Side-chain swaps in a minibinder against a HemN C-terminal domain-containing protein

The target was a HemN C-terminal domain-containing protein from unclassified Candidatus Omnitrophota, possibly just one domain of it.

Target sequence: MNPELRSRLASAANDAQTREVITFFFRDHPQGASFDGLKEMLFLHDAFEETQMTELVDQGILIFDGKRYKLAPTARQILDRDATILMDEFLRE

Starting binder sequence: PSREQKLRGLRRIEAKLAEAQAEYDAVAAMGPSPDNNYELRKLAYLMDDLEWMYDYIDAELNA

Co-folded model of the target and the binder:
Amino acid sequence: MNPELRSRLASAANDAQTREVITFFFRDHPQGASFDGLKEMLFLHDAFEETQMTELVDQGILIFDGKRYKLAPTARQILDRDATILMDEFLRE
Amino acid sequence: PSREQKLRGLRRIEAKLAEAQAEYDAVAAMGPSPDNNYELRKLAYLMDDLEWMYDYIDAELNA
Repeated sequence: MNPELRSRLASAANDAQTREVITFFFRDHPQGASFDGLKEMLFLHDAFEETQMTELVDQGILIFDGKRYKLAPTARQILDRDATILMDEFLRE
Repeated sequence: PSREQKLRGLRRIEAKLAEAQAEYDAVAAMGPSPDNNYELRKLAYLMDDLEWMYDYIDAELNA
């Protein structure tokens, strides 16, 4: 397991919009989407910018193939083992 | 997370669902408009997300 990636994933999931994006690619659309497709399917704040997607790519959470973003395989493995990472708001004491 | 944290998590998610449902009902009572319709779809999506988290945690407790 990659503890640095797990930590980055947990930190990213603290932001509500980032968590929604990660949840979308994990739960709803594992095959990925373009940024425009993502914005059509989610209820993101109007100020949400594609640079936030590229930051997730730089962190190893998403991958981009030139057309579509999707969850990185290593991030998917982490969430397959423990999706409660996306639920920390409700699980922390 | 511990079993106790998961049980508290389920209660917290239920409370958030009740809040979201109340807000949904309040917006629906204002009548249709582009802004209201968008807000209702957004609240429905939020409630679906909360239900998914509830079901996930509940399944872990009963596994």

All structures and outcomes described here come from computed predictions of the interface, not from measurements of binding.

The first variant applied Y45R to the starting binder, which served as the template, meaning the best design so far. Tyr45, in binder helix 2, had packed against target Glu20, Leu42 and Phe43 and hydrogen-bonded to Asp28. The swap was predicted to be tolerated, with little change, and the template stood. Arg45 kept the Leu42 and Phe43 contacts and formed salt bridges with Glu20 and Asp28. These gains may have been offset by like charges, since Arg45 lay near target Arg27 and binder Asp49 now approached both target acids.

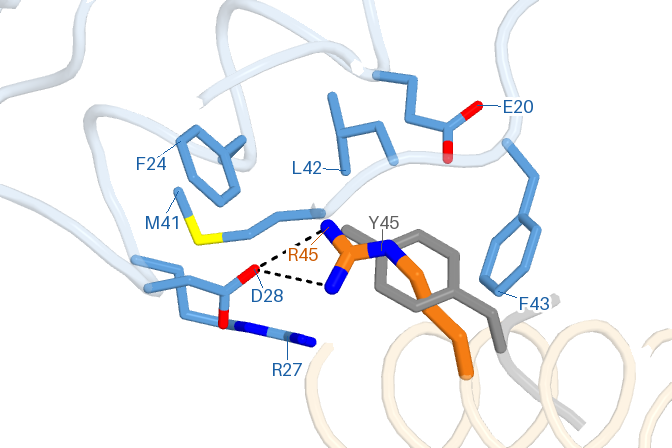
Y45R near target Glu20, Arg27, Asp28, Leu42 and Phe43, with the old side chain gray, the new one orange and target residues blue. These views use one predicted model apiece and draw its polar contacts as dashes; the text goes by what most predictions agree on, which may be fewer bonds.

K6L changed a lysine in binder helix 1 that only grazed target Leu91. It was predicted to improve binding and became the template. Leu6 was just as peripheral, so its own contacts did not explain the gain. Elsewhere, binder Glu60 was no longer close to the like-charged target Asp82, which may have helped, although binder Ile57 lost contact with Leu91.

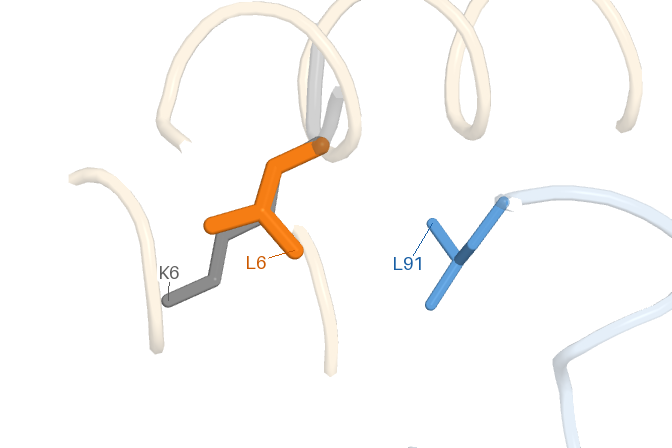
K6L beside target Leu91.

R12D/I13M/W52T altered both helices. Binder Arg12 and Ile13 had rested on target Phe90, with Arg12 also hydrogen-bonding to the backbone of Phe90 and Arg92. Binder Trp52 had contacted target Thr23, Phe26, Arg27, Ala83 and Met87. The predicted effect was strongly negative, and the binder could not be placed reliably. Threonine cannot cover the surface of an indole ring, and aspartate cannot donate arginine's hydrogen bonds, but the individual costs were not separated.

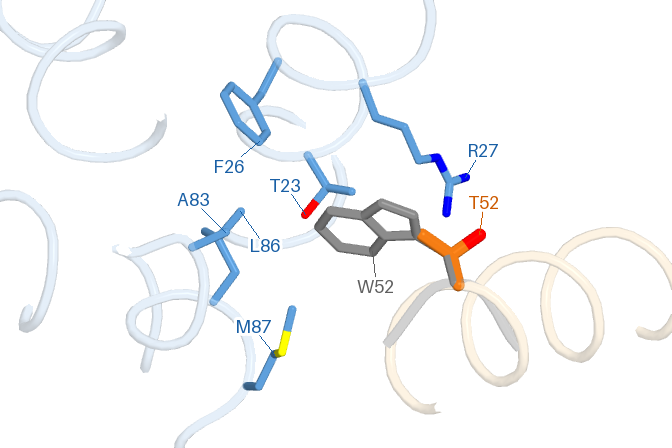
W52T, laid onto the template's pose, among target Thr23, Phe26, Arg27, Ala83 and Met87.

In R8A/Y45F, the binder gave up the Arg8 salt bridge to target Glu93 and the hydroxyl of Tyr45, whose ring lay against target Glu20, Leu42 and Phe43. The pair was predicted to be damaging. Phe45 preserved the ring contacts, while Ala8 merely brushed target Phe90, and binder Gln5 lost a hydrogen bond to the target Leu91 backbone. Reduced polar bonding was a plausible cause, though either swap could have been responsible.

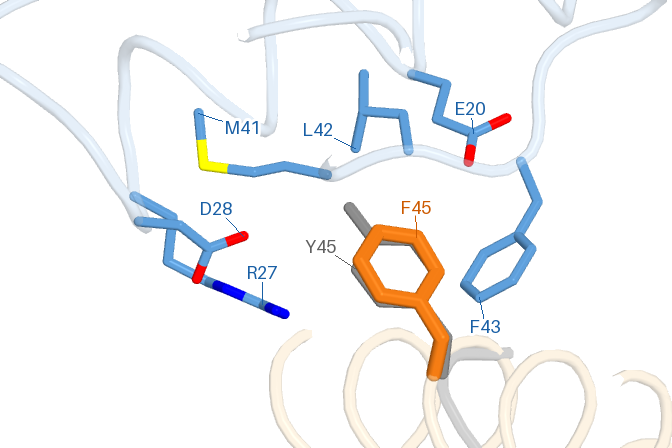
Y45F with target Glu20, Asp28, Leu42 and Phe43.

Y45K/M53E/Y56V replaced three residues along binder helix 2. Tyr45 had covered target Glu20, Leu42 and Phe43, and Met53 had touched target Met87 and Phe90. Tyr56 had packed against target Ala83, Thr84 and Met87 and hydrogen-bonded to the Ala83 backbone. This variant was predicted to impair binding severely. Lys45 retained only Phe43 and sat near the positive Arg27, Glu53 lost Phe90, and Val56 lost Thr84 and the hydrogen bond. Thinner packing along the helix, with a carboxylate placed against nonpolar Met87, probably accounted for the drop.

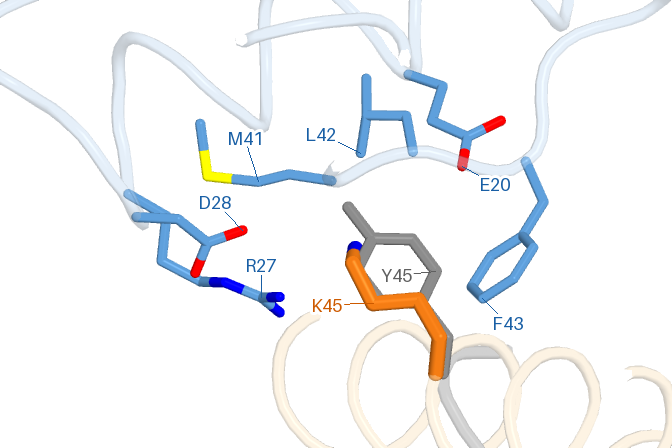
Y45K with target Glu20, Arg27, Asp28, Leu42 and Phe43.

P1H/R8Y concerned the binder's N-terminal end, where Pro1 touched target Thr84 and Leu91 and Arg8 paired with target Glu93. The predicted effect was negative. His1 hydrogen-bonded to Thr84 and kept Leu91, and binder Arg12 gained a bond to the target Glu89 backbone. However, Tyr8 could only lie against Glu93, and the binder's Gln5 hydrogen bond disappeared. Losing the charge pair may have mattered, although it had also vanished in the Y45R variant without evident cost.

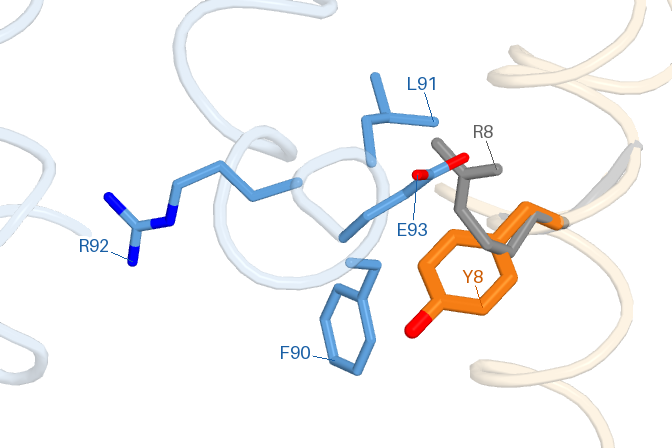
R8Y beside target Phe90, Leu91, Arg92 and Glu93.

R41M/Y56N exchanged binder Arg41, which leaned on target Phe43, and binder Tyr56, which spanned target Ala83, Thr84 and Met87. Together the swaps were predicted to impair binding. Met41 still reached Phe43, but Asn56 kept only Met87 and made no hydrogen bond to Ala83. The contacts pointed to the shorter side chain at position 56 as the likelier cause, without excluding a contribution from position 41.

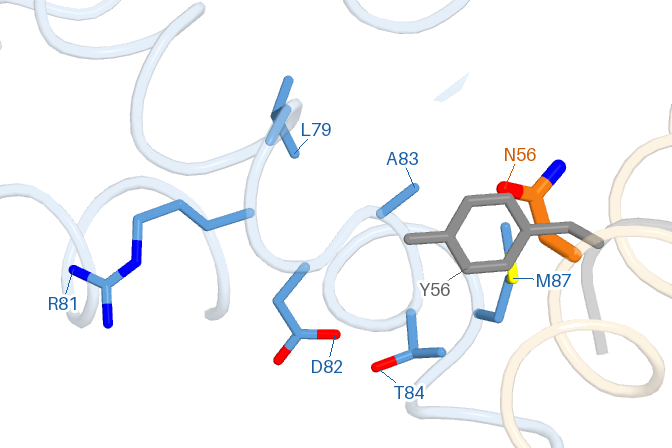
Y56N near target Ala83, Thr84 and Met87.

Y45R was then applied to the template containing Leu6, again replacing the tyrosine that lay on target Glu20, Leu42 and Phe43. The predicted effect was neutral, and the swap was not kept. As before, Arg45 bridged to target Glu20 and Asp28 while lying near Arg27, and binder Asp49 came close to the two acids. Attraction and repulsion again appeared to cancel.

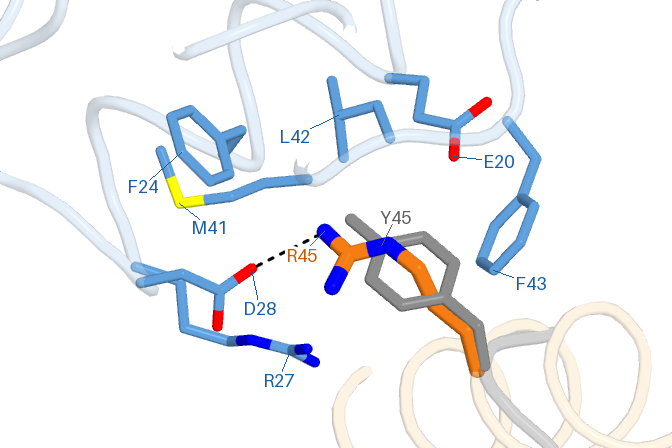
Y45R in the Leu6 template, with target Glu20, Arg27, Asp28, Leu42 and Phe43.

W52Y/I57L involved binder Trp52, seated among target Thr23, Phe26, Arg27, Ala83 and Met87, and binder Ile57, which touched Met87. This combination was predicted to be damaging. Leu57 added a contact with target Leu91, but Tyr52 held on to Arg27 alone, and the polar links from binder Gln5 and Arg8 were lost. The smaller ring probably could not fill the tryptophan's site, suggesting that aromatic character alone was insufficient.

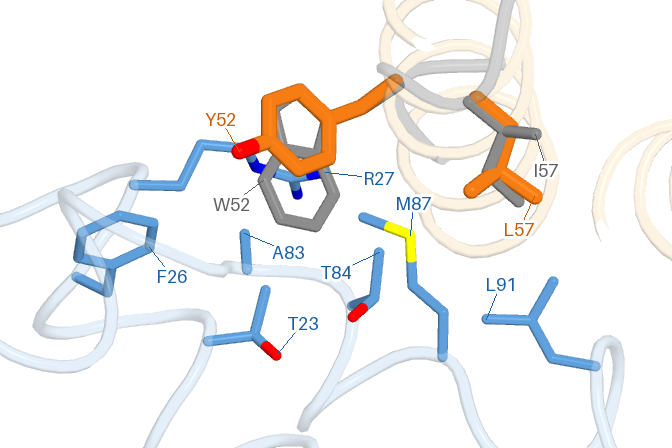
W52Y/I57L with target Thr23, Phe26, Arg27, Ala83, Met87 and Leu91.

D49V/M53N changed binder Asp49, which formed a salt bridge with target Arg27, and binder Met53, which packed against target Met87 and Phe90. The variant was predicted to be advantageous and was adopted as the template. Val49 only skimmed Thr23 and Arg27, and Asn53 touched just Met87. Binder Ile57 regained target Leu91, while binder Lys16 left Phe90. These contacts offered no clear explanation. Removing an acid from the vicinity of target Glu20 and Asp28 may have outweighed the lost salt bridge, but neither swap was tested alone.

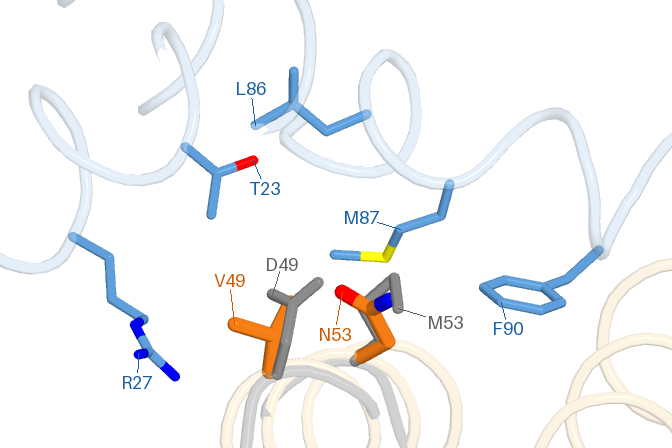
D49V/M53N with target Thr23, Arg27, Met87 and Phe90.

R41F placed an aromatic ring in binder helix 2 where arginine had rested against target Phe43. The predicted effect was strongly negative, with no dependable binding pose. Methionine had preserved this contact earlier, so the position may suit a long, flexible side chain better than a rigid ring, although the uncertain structure could not show why.

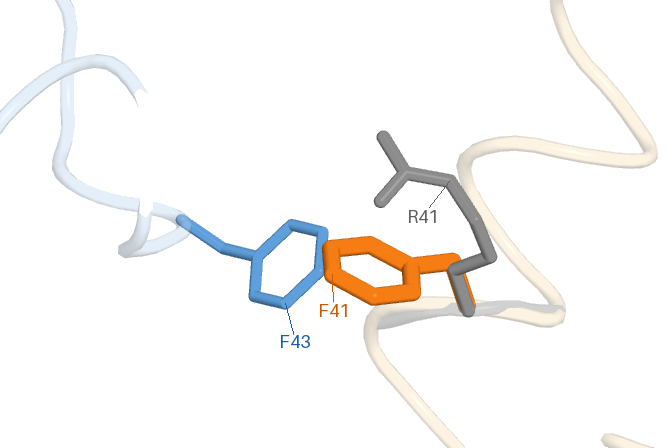
R41F, laid onto the template's pose, beside target Phe43.

L6P returned to binder helix 1, where Leu6 made only glancing contact with target Leu91. It was predicted to be highly damaging. Pro6 had no consistent target contact, and binder Pro1 lost target Thr84. Proline lacks the backbone amide hydrogen used in helical bonding, so it probably distorted a stretch that had accommodated both lysine and leucine.

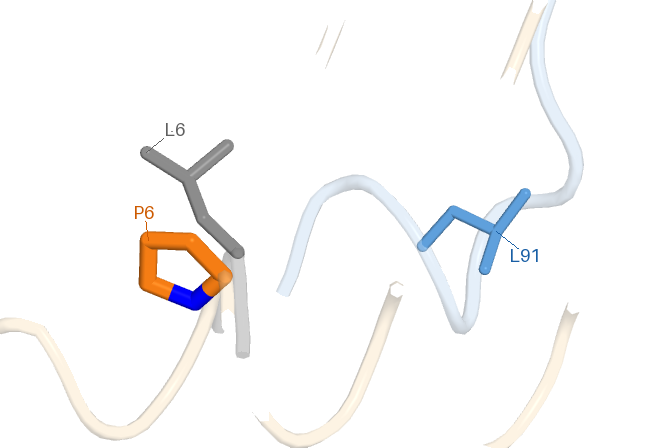
L6P near target Leu91.

Y45R/I57L/E60L combined swaps along binder helix 2. Tyr45 had packed on target Glu20, Leu42 and Phe43 and bonded to Asp28, Ile57 had touched target Met87 and Leu91, and Glu60 had no stable partner. The predicted effect was positive, and all three swaps entered the template. Arg45 bridged to Glu20 and Asp28, Leu57 kept the isoleucine's contacts, and Leu60 lightly touched target Thr84. With valine at position 49, the earlier Asp49 repulsion was absent, perhaps letting the salt bridges pay off even though binder Asp48 now neared Asp28. The leucines could equally have contributed.

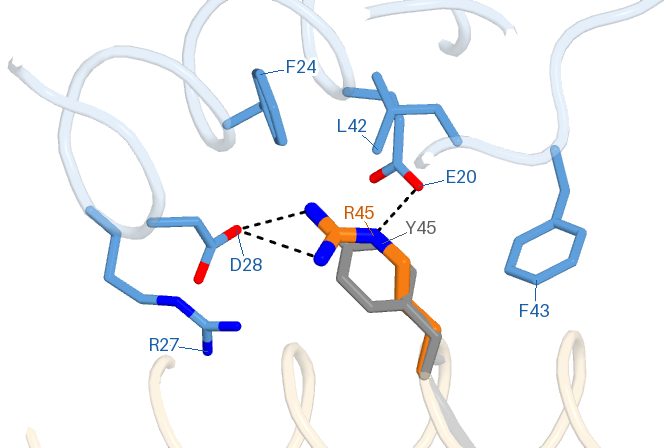
Y45R in the Val49 template, with target Glu20, Arg27, Asp28, Leu42 and Phe43.

G9V/R45K altered binder Gly9, at the fringe of target Phe90 and Leu91, and binder Arg45, which engaged target Glu20, Asp28, Leu42 and Phe43. The variant was predicted to impair binding greatly. Lys45 kept Asp28 and Phe43 but lost Glu20 and Leu42, presumably lacking the reach and breadth of a guanidinium group. Val9 packed against Phe90 and Leu91, yet its bulk may have pushed the surfaces apart, since binder Arg12, Trp52 and Leu57 all lost contacts.

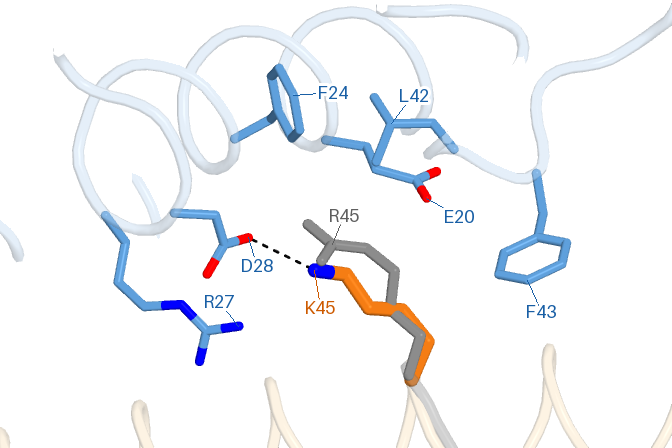
R45K with target Glu20, Arg27, Asp28, Leu42 and Phe43.

D48S/N53M replaced binder Asp48, which held target Arg27 through a salt bridge and a backbone hydrogen bond while lying near Asp28. It also restored methionine in place of binder Asn53, which in this template touched target Met87 and Phe90. The swaps were predicted to be tolerated, without gain, and were not retained. Ser48 hydrogen-bonded to Arg27 and removed the like-charge pairing, plausibly an even trade. Met53 made the same contacts as asparagine, while binder Trp52 lost target Thr23 and Leu86.

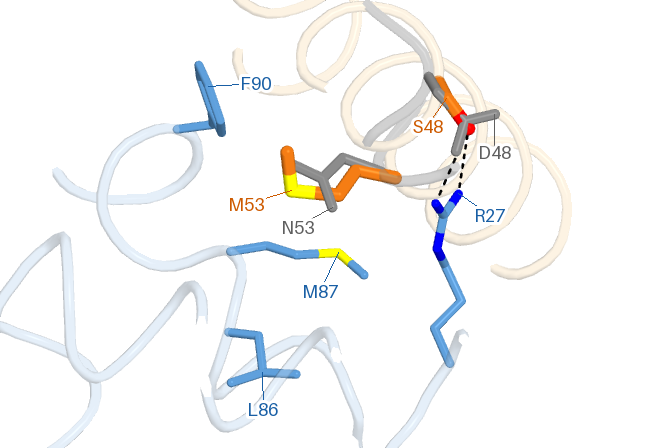
D48S/N53M with target Arg27, Met87 and Phe90.

R12A/V49Y/L60F changed binder Arg12, which lay on target Phe90 and bonded to the Phe90 and Arg92 backbone. The other two sites, binder Val49 and Leu60, had only marginal contacts, the former with target Glu20, Thr23 and Arg27 and the latter with Thr84. A large negative effect was predicted. Tyr49 hydrogen-bonded to target Arg19 and packed on Thr23, and Phe60 packed on Thr84. However, Ala12 scarcely reached Phe90, and binder Trp52 lost target Ala83 and Leu86. The added peripheral contacts apparently could not compensate for these losses.

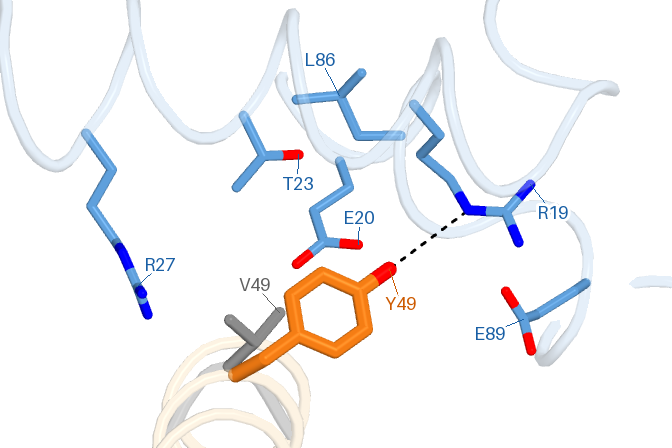
V49Y near target Arg19, Glu20, Thr23 and Arg27.

E4R/N53Q reversed the charge of binder Glu4, which had no regular target partner, and lengthened binder Asn53, next to target Met87 and Phe90. Predicted binding was essentially unchanged, so the template remained. Arg4 likewise stayed out of the interface. Gln53 kept Met87 and exchanged the Phe90 contact for a hydrogen bond to the target Leu86 backbone, suggesting that this position accepted several uncharged side chains.

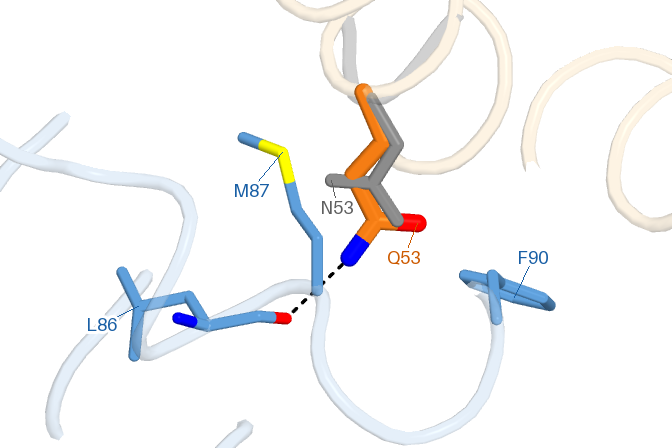
N53Q with target Leu86, Met87 and Phe90.

I13V shortened a side chain in binder helix 1 that packed against target Phe90. The swap was predicted to be tolerated but offered no advantage and was not carried forward. Val13 still reached Phe90, which probably made the missing carbon dispensable. Binder Gln5 lost its hydrogen bond to the target Leu91 backbone without apparent cost.

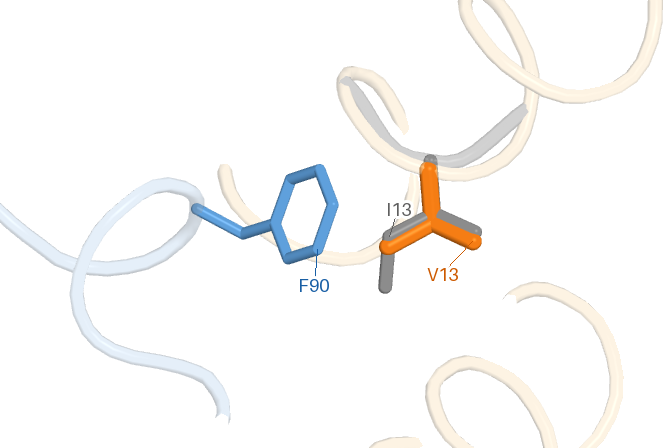
I13V against target Phe90.

V49T/L50F/Y56R acted on binder helix 2. Val49 had skirted target Glu20, Thr23 and Arg27, Leu50 had touched target Phe90, and Tyr56 had covered target Ala83, Thr84 and Met87 while bonding to the Ala83 backbone. The variant was predicted to be very damaging. Thr49 hydrogen-bonded to Arg27 and Phe50 kept Phe90, but Arg56 lost Thr84 and the backbone bond, and binder Trp52 came away from Ala83 and Met87. Disruption of the neighboring Trp52 and Tyr56 contacts was a likely cause, though no single swap was isolated.

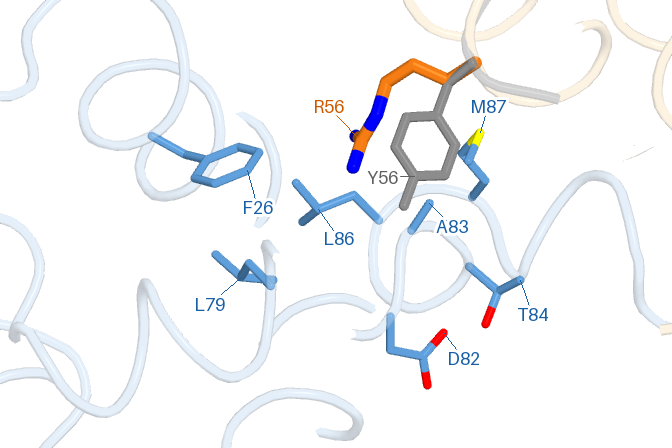
Y56R near target Asp82, Ala83, Thr84 and Met87.

The best design overall was the template carrying K6L/Y45R/D49V/M53N/I57L/E60L. It had a confidently modelled interface and was predicted to bind far better than the starting binder.

Final binder sequence: PSREQLLRGLRRIEAKLAEAQAEYDAVAAMGPSPDNNYELRKLARLMDVLEWNYDYLDALLNA

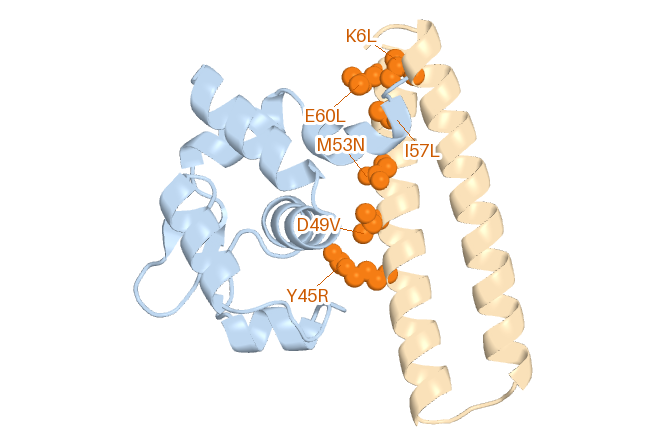
The whole final complex, with the target pale blue, the binder pale orange and side chains that differ from the start shown as orange spheres.

Overall, the predictions favored a binder with large aromatics on the target surface around Ala83 and Met87: Trp52, extending to target Thr23, Phe26 and Arg27, and Tyr56, bonding to the Ala83 backbone. Target Phe90 was best met by nonpolar side chains at binder positions 13 and 50, together with Arg12 for backbone hydrogen bonds. At target Glu20, Asp28, Leu42 and Phe43, the favored arrangement was binder Arg45 with an uncharged Val49, although Tyr45 also served. Target Phe43 was further covered by binder Tyr38, Arg41 and Lys42, and target Arg27 was suited by aspartate or serine at position 48. The best design also had leucine at positions 6, 57 and 60 and an uncharged residue at 53.

The predictions argued most directly against proline at binder position 6 and phenylalanine at 41. They also disfavored variants that replaced Arg8, Arg12, Trp52 or Tyr56, or introduced Val9, Lys45 or Glu53, with the caveat that each of these swaps was tested only in combination with others.